A phenylalanine on a loop of the target lies where both chains of an antibody meet it, beside a set of strands carrying hydrophobic and charged side chains. The target is a T9SS type A sorting domain-containing protein from Dinghuibacter, and the binder is an Fv. Every structure and binding effect here is inferred by computation, not observed.

Target sequence: MAPHRLYAQTSPLPNPDESEKVVKVYPVPAVTFVNFEFQKDYDKSNSLVIYNFIGKKVYETVSMPAKLTLNVSDYYRGLYIYQVRNKTGEIIDSGKFLVTK

Starting Fv: VH: QVQLQQPGAELVKPGASVKLSCKASGYTFTDYWMHWVKQRPGHGLEWIGEINPNTGTKNYNEKIQKKATLTADKSSSTAFMQLSSLTSEDSAVYYCARLGLNPALDVWGAGTTVTVSS VL: DILLTQSPAILSVSPGERVSFSCRASQSEYGYLHWYQQRTNGSPRLLIKYDSILNSGIPSRFSGSGSGTDFTLSINSVESEDIANYYCQQISVNFATFGSGTKLEIK

In silico complex, binder last:
């Protein structure tokens, strides 16, 4: 982003549509693997849970690394929900990713 | 009991804006995406967009003229959709719907009927 | 950029008959295809998720099938309470789309 023309005179204004994404998830769609990579605020006590198309947890860890690479070659195709939580159980990031074959 | 509460009706003048509410109860509001759907009288369902109430991430239907701005208030467990520059073509029922973790729209509001009277 | 085409627009059947609703995607489906029922003056309700999974509380006379671009919702013995509009839907990472709908009428 190069917003300095709008903000050179005053404090930066918040972008009303800007997300609070902490984790980058790629590639989209995923075929063989998907990466969960912290962009900021990494804490080793963060957990990740992934739900499949019937709402079943298909992955869970209580101490995710700063970059987690998951092999999804055996996952059914479709949309998955992921949730990243801090140690007190509060969601700090969540989203969707797509597995294709 | 999981519920999404929407006001029943809104009457607005052409050119005005309206802010529609969708109050969630019976579940953790910030754990689930919220979707918004338009239905004109005698027509099918049209997807407007979605918001992640935790992160504020928004996605909108790029195939239609943007009329909506989606927001969410975590403290009141309420999702909002503001519709701007209203015309008669915006007269419709507007539903909110929760995206379940089995990711389908598994809980729907009763809808708000917006009537734009010119 | 996915278009969901439902046919026919209206189905008219007698009670107890089997009925099938067709939904065709313009491309191979990469997200979930779901089916919703909407009775007159009611909100939509989820019937079938991920092509064929019956949602909790939905009668077993409903079923879903299909693959690729062709999907079917079936009612094996239509009851009067099934008078409604039926919509297919696909949800993906950053978009969703609905089919045009099929109205079920009972003769």
């Amino acid at each position: 982003m190069a917003p300095h023309r709008l903000y050179a005179q005053t404090s930066p204004l918040p972008n009303p549509d800007e997300s609070e994404k902490v984790v980058k998830v790629y590639p989209v769609p995923a075929v063989t693997f998907v990466n969960f990579e912290f962009q900021k605020d990494y804490d080793k006590s963060n957990s990740l849970v992934i739900y499949n198309f019937i709402g079943k947890k298909v992955y869970e860890t209580v101490s995710m690394p700063a970059k987690l690479t998951l092999n999804v070659s055996d996952y059914y195709r479709g949309l998955y929900i992921y949730q990243v939580r801090n140690k007190t159980g509060e969601i700090i990031d969540s989203g969707k990713f797509l597995v294709t074959k | 009991q999981v519920q999404l509460q929407q006001p029943g009706a809104e009457l607005v003048k052409p050119g005005a804006s309206v802010k529609l509410s969708c109050k969630a109860s019976g579940y953790t509001f910030t754990d689930y995406w919220m979707h918004w759907v338009k239905q004109r009288p005698g027509h099918g369902l049209e997807w407007i967009g979605e918001i992640n109430p935790n992160t504020g991430t928004k996605n909108y239907n790029e195939k239609i003229q943007k009329k909506a701005t989606l927001t969410a208030d975590k403290s009141s467990s309420t999702a909002f959709m503001q519709l701007s520059s209203l015309t008669s073509e915006d007269s419709a029922v507007y539903y909110c719907a929760r995206l379940g973790l089995n990711p389908a729209l598994d809980v729907w509001g009763a809808g708000t009927t917006v009537t734009v009277s010119s | 950029d996915i278009l969901l085409t439902q046919s026919p627009a209206i189905l008219s059947v007698s009670p107890g008959e089997r009925v099938s609703f067709s939904c065709r995607a313009s491309q191979s489906e990469y997200g979930y295809l779901h089916w919703y029922q909407q009775r007159t003056n009611g909100s939509p309700r989820l019937l079938i998720k991920y092509d064929s999974i019956l949602n909790s509380g939905i009668p077993s006379r409903f079923s879903g099938s299909g693959s690729g671009t062709d999907f079917t919702l079936s009612i094996n013995s239509v009851e009067s309470e099934d008078i409604a509009n039926y919509y297919c839907q696909q949800i993906s990472v950053n978009f969703a789309t609905f089919g045009s709908g099929t109205k079920l009428e009972i003769k």

Numbering is sequential along each chain. Antibody residues carry VH or VL, and unmarked residues belong to the target. Each variant is built on and compared with the baseline, the best design so far.

Problem: VL Tyr30 rests against Leu98. What does VL Tyr30His do?

Solution: The mutation is predicted to be harmless, and the baseline stands. Histidine only grazes Arg77, Gly78 and Leu98 through Thr100, which suggests that the tyrosine's packing contributes little.

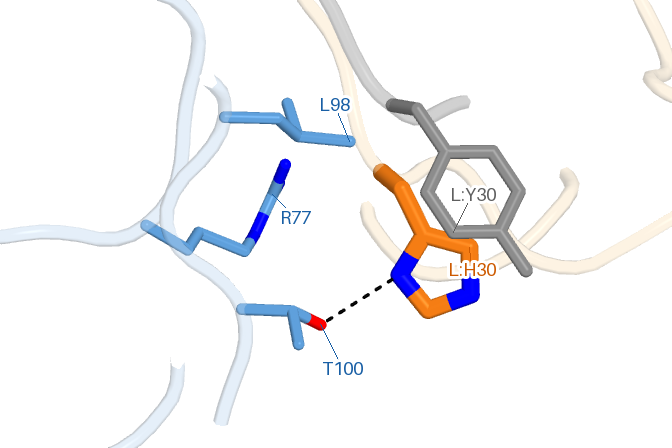
VL Tyr30His near Arg77, Leu98 and Thr100, with the old side chain gray, the new one orange and target residues blue. Each close-up shows one of several predicted models, with close polar atoms joined by dashes; a bond that most other predictions lack is treated as absent in the text.

Problem: VH Glu50 forms a salt bridge with Lys96, VH Asn52 hydrogen-bonds to Ser94, and VH Leu101 lies against Tyr51 and Ile81. How does VH Glu50Trp/Asn52Ser/Leu101Asp fare?

Solution: Predicted binding is far weaker. No reliable pose emerges, so the new contacts are unknown. Removing a charge partner, shortening a hydrogen-bonding side chain and putting a carboxylate on a hydrophobic patch could each be costly.

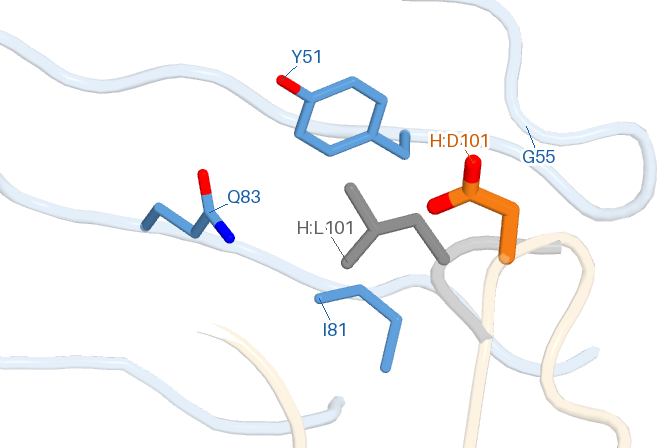
VH Leu101Asp, laid onto the baseline pose, near Tyr51, Gly55, Ile81 and Gln83.

Problem: VL Ile53 contacts Phe53 and Ile54. What follows from trimming it by one carbon, VL Ile53Val?

Solution: Predicted binding is about the same, so isoleucine stays. Valine makes no lasting contact, but VL Tyr50 now reaches Ile54, perhaps making up the loss.

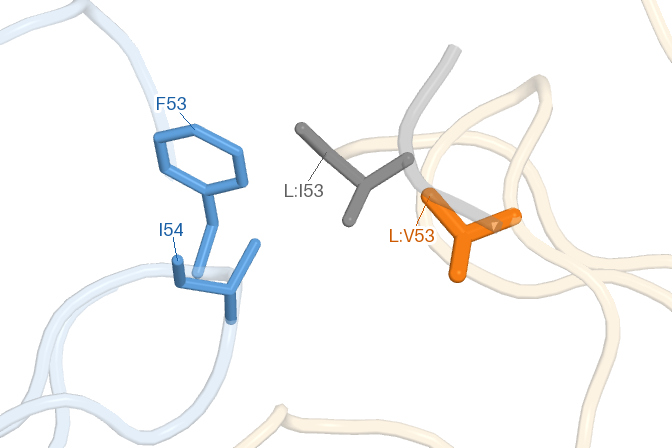
VL Ile53Val beside Phe53 and Ile54.

Problem: VH Thr55 touches Asp93 and shares a backbone hydrogen bond with Glu20, while VH Pro103 sits on Phe53, Leu79 and Ile81. What is the effect of VH Thr55Leu/Pro103Phe?

Solution: The pair is predicted to destabilize the complex. Leucine touches Glu20, Asp93 and Ser94 but lacks the hydrogen bond. Phenylalanine adds Tyr80 and Lys96 to the proline's contacts, while VL Val93 loses Phe97. The larger side chains may displace their neighbors, so touching more need not mean fitting better.

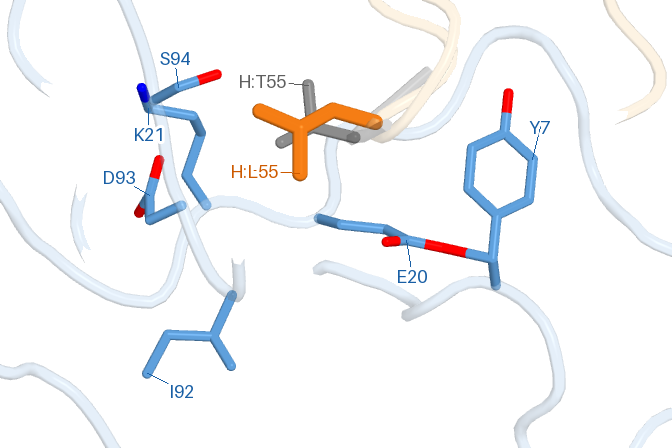
VH Thr55Leu among Glu20, Lys21, Ile92, Asp93 and Ser94.

Problem: VH Asn54 leans on Ile91 and hydrogen-bonds to its backbone. What happens with VH Asn54Tyr?

Solution: This mutation is predicted to improve binding and becomes the baseline. The hydrogen bond goes, but the ring spreads over Glu90, Ile91 and Ile92. Elsewhere, VL Val93 gains packing against Lys96 as VH Trp33 loses it. Covering two isoleucines with an aromatic ring probably outweighs one polar bond.

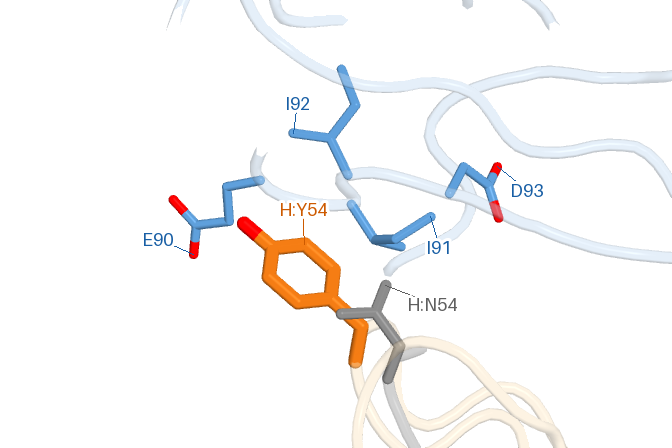
VH Asn54Tyr alongside Glu90, Ile91, Ile92 and Asp93.

Problem: VH Trp33 covers Ser94 and Gly95 and hydrogen-bonds to Ser94, VH Leu101 touches Tyr51, and VH Asn102 touches Ile54. Where does VH Trp33Leu/Leu101Gln/Asn102Lys lead?

Solution: It is predicted to impair binding severely, and the Fv cannot be placed with confidence. Leucine cannot supply the indole's hydrogen bonding, and glutamine and lysine may suit their hydrophobic neighbors poorly. These possible costs cannot be separated.

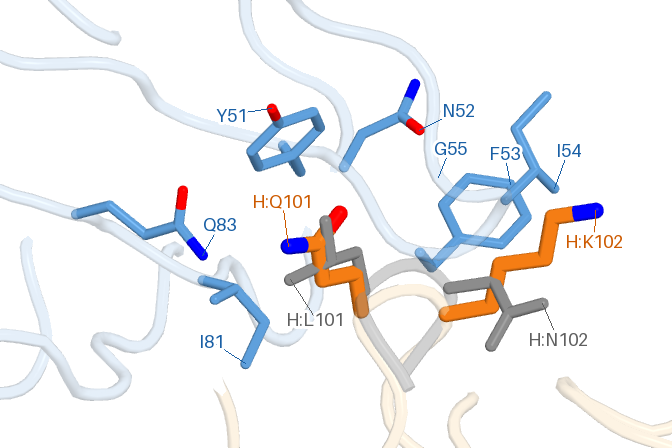
VH Leu101Gln/Asn102Lys near Tyr51, Phe53, Ile54, Ile81 and Gln83.

Problem: VH Thr30 brushes Ile91, and VH Gly100 brushes Ile81. VL Tyr32 lies on Arg77 and Gly78, hydrogen-bonding to the Arg77 backbone. What about VH Thr30Ser/Gly100Pro with VL Tyr32Ser?

Solution: The combination is predicted to be very harmful. VH Ser30 has no stable contact, VH Pro100 just reaches Ile81, and VL Ser32 only skims Leu79. Lost packing at VL position 32 may matter, as may proline's restriction of a backbone that glycine leaves flexible.

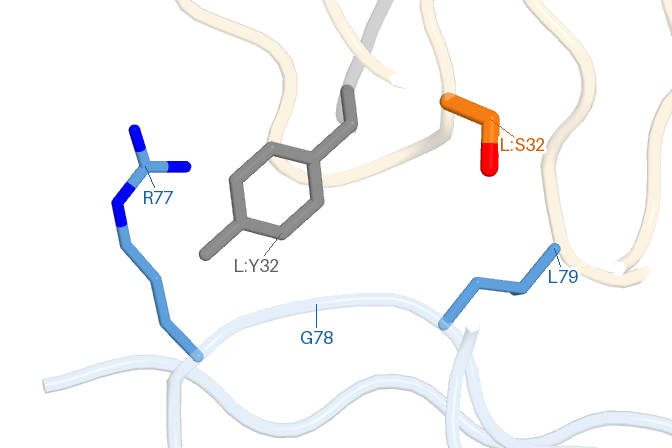
VL Tyr32Ser near Arg77, Gly78 and Leu79.

Problem: VH Thr55 meets Glu20 and Asp93, VH Leu101 meets Tyr51, and VH Asn102 meets Ile54. How does the complex respond to VH Thr55Ser/Leu101Ile/Asn102Met?

Solution: Predicted binding is much weaker, with no trustworthy pose to explain it. Isoleucine branches closer to the backbone than leucine, so shape may matter at VH position 101, but either accompanying mutation could be responsible.

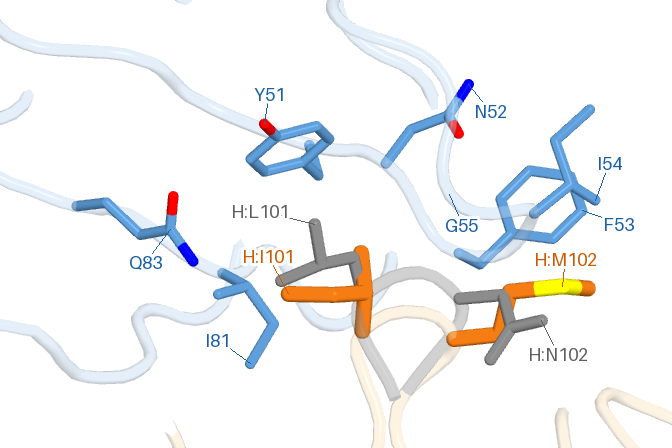
VH Leu101Ile/Asn102Met near Tyr51, Phe53, Ile54, Ile81 and Gln83.

Problem: VH Thr55 and VH Asn102 have those same contacts, and VL Tyr30 rests on Leu98 and Thr100. What comes of VH Thr55Pro/Asn102Ser with VL Tyr30Lys?

Solution: Together they are predicted to stabilize the complex greatly, and all three enter the baseline. The pose shifts, and VH Tyr54 loses its packing on Ile91. Proline adds Val22 to Glu20 and Asp93, serine keeps Ile54, and lysine only grazes Arg77 and Gly78. Proline may stiffen its loop while offering Val22 a compact nonpolar surface, though no single mutation can take the credit.

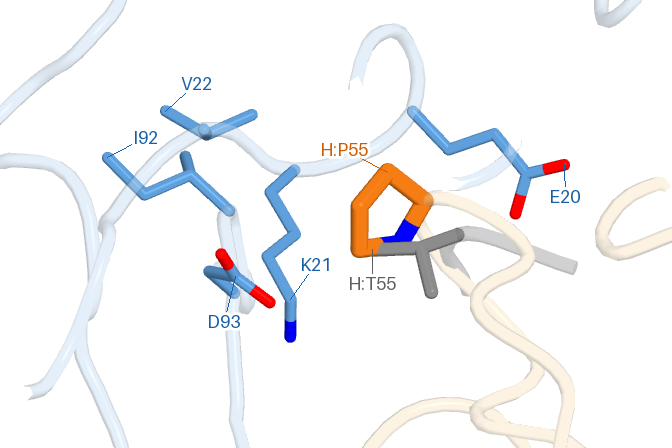
VH Thr55Pro among Glu20, Lys21, Val22, Ile92 and Asp93.

Problem: VH Thr57 lightly touches Glu20 and Lys21, and VH Leu99 lies against Lys96. What does VH Thr57Pro/Leu99Tyr bring?

Solution: A large destabilization of the complex is predicted, and the pose is uncertain. Tyrosine may crowd Lys96, or a second proline so near VH Pro55 may distort the loop.

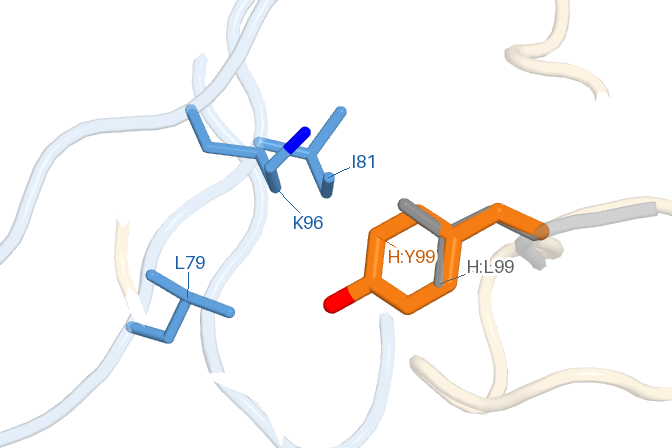
VH Leu99Tyr, laid onto the baseline pose, near Leu79, Ile81 and Lys96.

Problem: VH Thr57 still skims Glu20 and Lys21, while VL Tyr32 now contacts Gly78 and Leu98. How does VH Thr57Ser with VL Tyr32Val compare?

Solution: Predicted binding is stronger, making this the baseline. Serine keeps the same light contacts, and valine settles on Gly78 and Leu79. The pose moves, and VH Ser102 no longer packs against Ile54. A small hydrophobic group may suit Leu79 better than the earlier serine at VL position 32, although neither is tested alone.

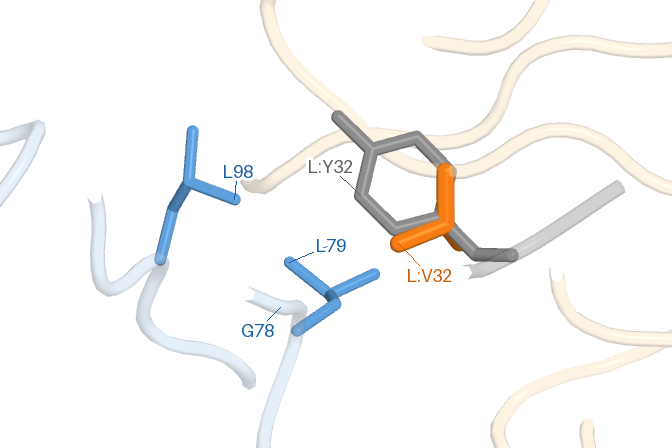
VL Tyr32Val near Gly78, Leu79 and Leu98.

Problem: VH Gly56 brushes Asp17 and Glu20. VH Lys58 touches Asp17 and forms a salt bridge with Glu20, and VH Leu99 contacts Lys96. What results from VH Gly56Leu/Lys58Ile/Leu99Val?

Solution: These mutations are predicted to impair binding sharply. Leucine rests on Pro16, isoleucine scarcely reaches it, and valine has no regular partner. VH Asp31 gains Ile91 and VH Ser102 regains Ile54, but the salt bridge disappears, as do the hydrogen bonds and packing between VH Trp33 and Ser94. Hydrophobic groups probably suit this acidic patch poorly.

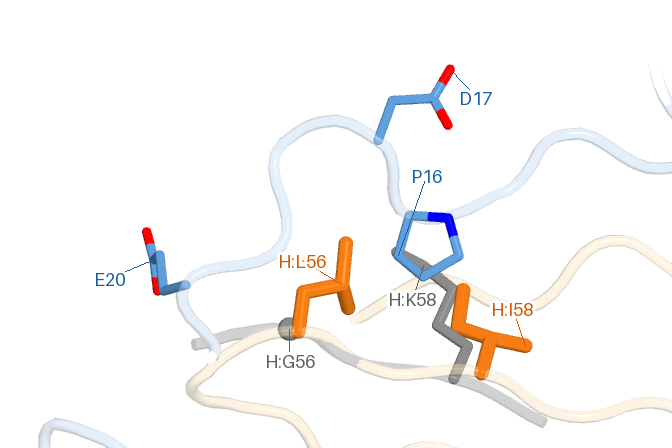
VH Gly56Leu/Lys58Ile beside Pro16, Asp17 and Glu20.

Problem: VH Asp31 makes a salt bridge with Arg85 and a backbone hydrogen bond to Gln83. VH Ser102 hydrogen-bonds to the Phe53 backbone, and VL Ile91 grazes Leu79 and Lys96. What is expected of VH Asp31Ser/Ser102Leu with VL Ile91Lys?

Solution: The variant is predicted to be highly harmful and yields no dependable pose. Plausibly, Arg85 loses its countercharge, Phe53 loses a hydroxyl partner, and the new lysine repels Lys96.

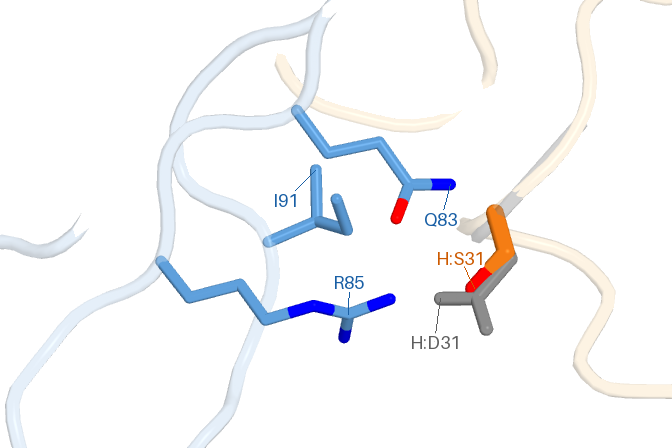
VH Asp31Ser, laid onto the baseline pose, near Gln83, Arg85 and Ile91.

Problem: In the current baseline, VH Tyr54 covers Ile91 and Ile92. What difference does VH Tyr54Trp make?

Solution: Predicted binding is essentially unchanged, and tyrosine remains. Tryptophan packs against Ile91 only. Either aromatic ring seems to serve, with no evident return on the extra size.

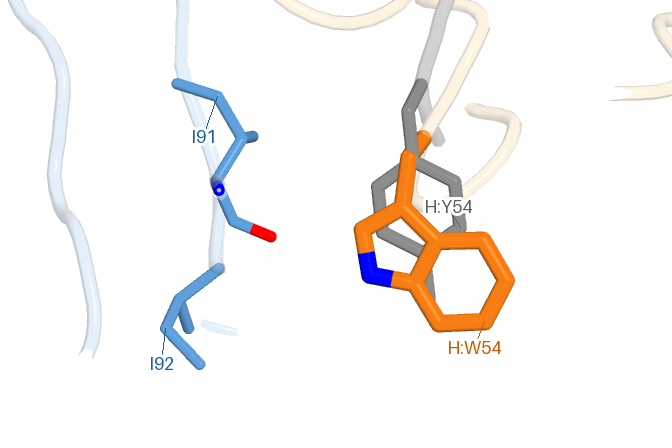
VH Tyr54Trp beside Ile91 and Ile92.

Problem: VH Pro55 contacts Glu20, Val22 and Asp93, VH Ser57 skims Glu20 and Lys21, and VH Ser102 hydrogen-bonds to the Phe53 backbone. What does restoring the starting residues, VH Pro55Thr/Ser57Thr/Ser102Asn, do?

Solution: The reversal is predicted to destabilize the complex substantially. VH Thr55 keeps only Asp93, VH Thr57 just touches Lys21, and VH Asn102 trades the hydrogen bond for packing on Ile54. VH Trp33 also loses its packing on Ser94. This supports the proline and two serines as a group, without ranking them.

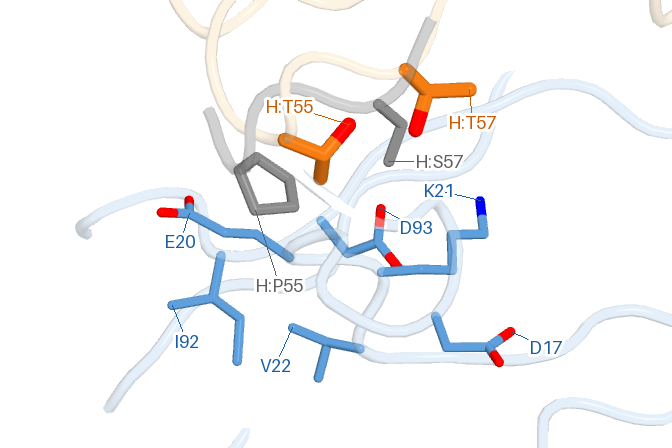
VH Pro55Thr/Ser57Thr near Asp17, Glu20, Lys21, Val22 and Asp93.

The best design overall carries VH Asn54Tyr/Thr55Pro/Thr57Ser/Asn102Ser and VL Tyr30Lys/Tyr32Val. Its predicted binding is far stronger than the starting design's, and its interface is modelled with confidence.

Final Fv: VH: QVQLQQPGAELVKPGASVKLSCKASGYTFTDYWMHWVKQRPGHGLEWIGEINPYPGSKNYNEKIQKKATLTADKSSSTAFMQLSSLTSEDSAVYYCARLGLSPALDVWGAGTTVTVSS VL: DILLTQSPAILSVSPGERVSFSCRASQSEKGVLHWYQQRTNGSPRLLIKYDSILNSGIPSRFSGSGSGTDFTLSINSVESEDIANYYCQQISVNFATFGSGTKLEIK

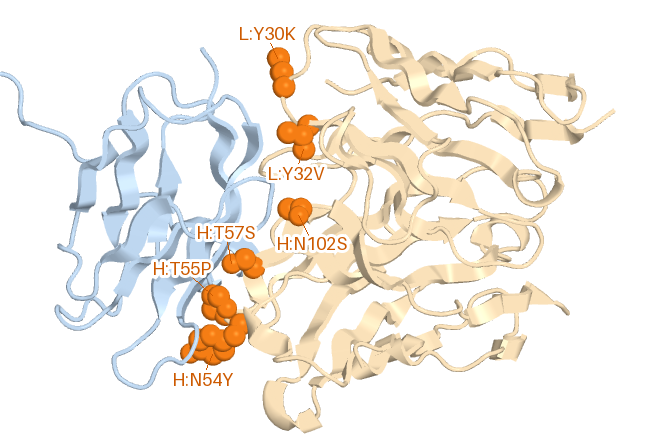
The final complex, with the target pale blue, the Fv pale orange and side chains that differ from the start as orange spheres.

What does this target want? The predictions favor keeping three charge pairs: VH Asp31 with Arg85, VH Glu50 with Lys96, and VH Lys58 with Glu20. They also favor hydrogen-bonding side chains at VH Trp33 and VH Asn52 for Ser94, and a small hydroxyl-bearing one at VH Ser102 for the Phe53 backbone.

For packing, they favor an aromatic ring at VH position 54 against Ile91, proline at VH position 55 by Val22, and leucines at VH positions 99 and 101 against Lys96 and the Tyr51–Ile81 patch. Compact VH Pro103 and VL Val32 meet Leu79, VL Tyr50 covers Phe53, and VL Val93 lies on Val28, Lys96 and Phe97. VL positions 30 and 53 appear more forgiving.

The predictions argue against removing charge partners, making VH position 101 polar, adding bulk at VH positions 99, 102 and 103, and replacing the glycines at VH positions 56 and 100. Apart from the aromatic preference and the two forgiving positions, this advice rests on combined mutations or modelled contacts, so it is less certain for any one residue.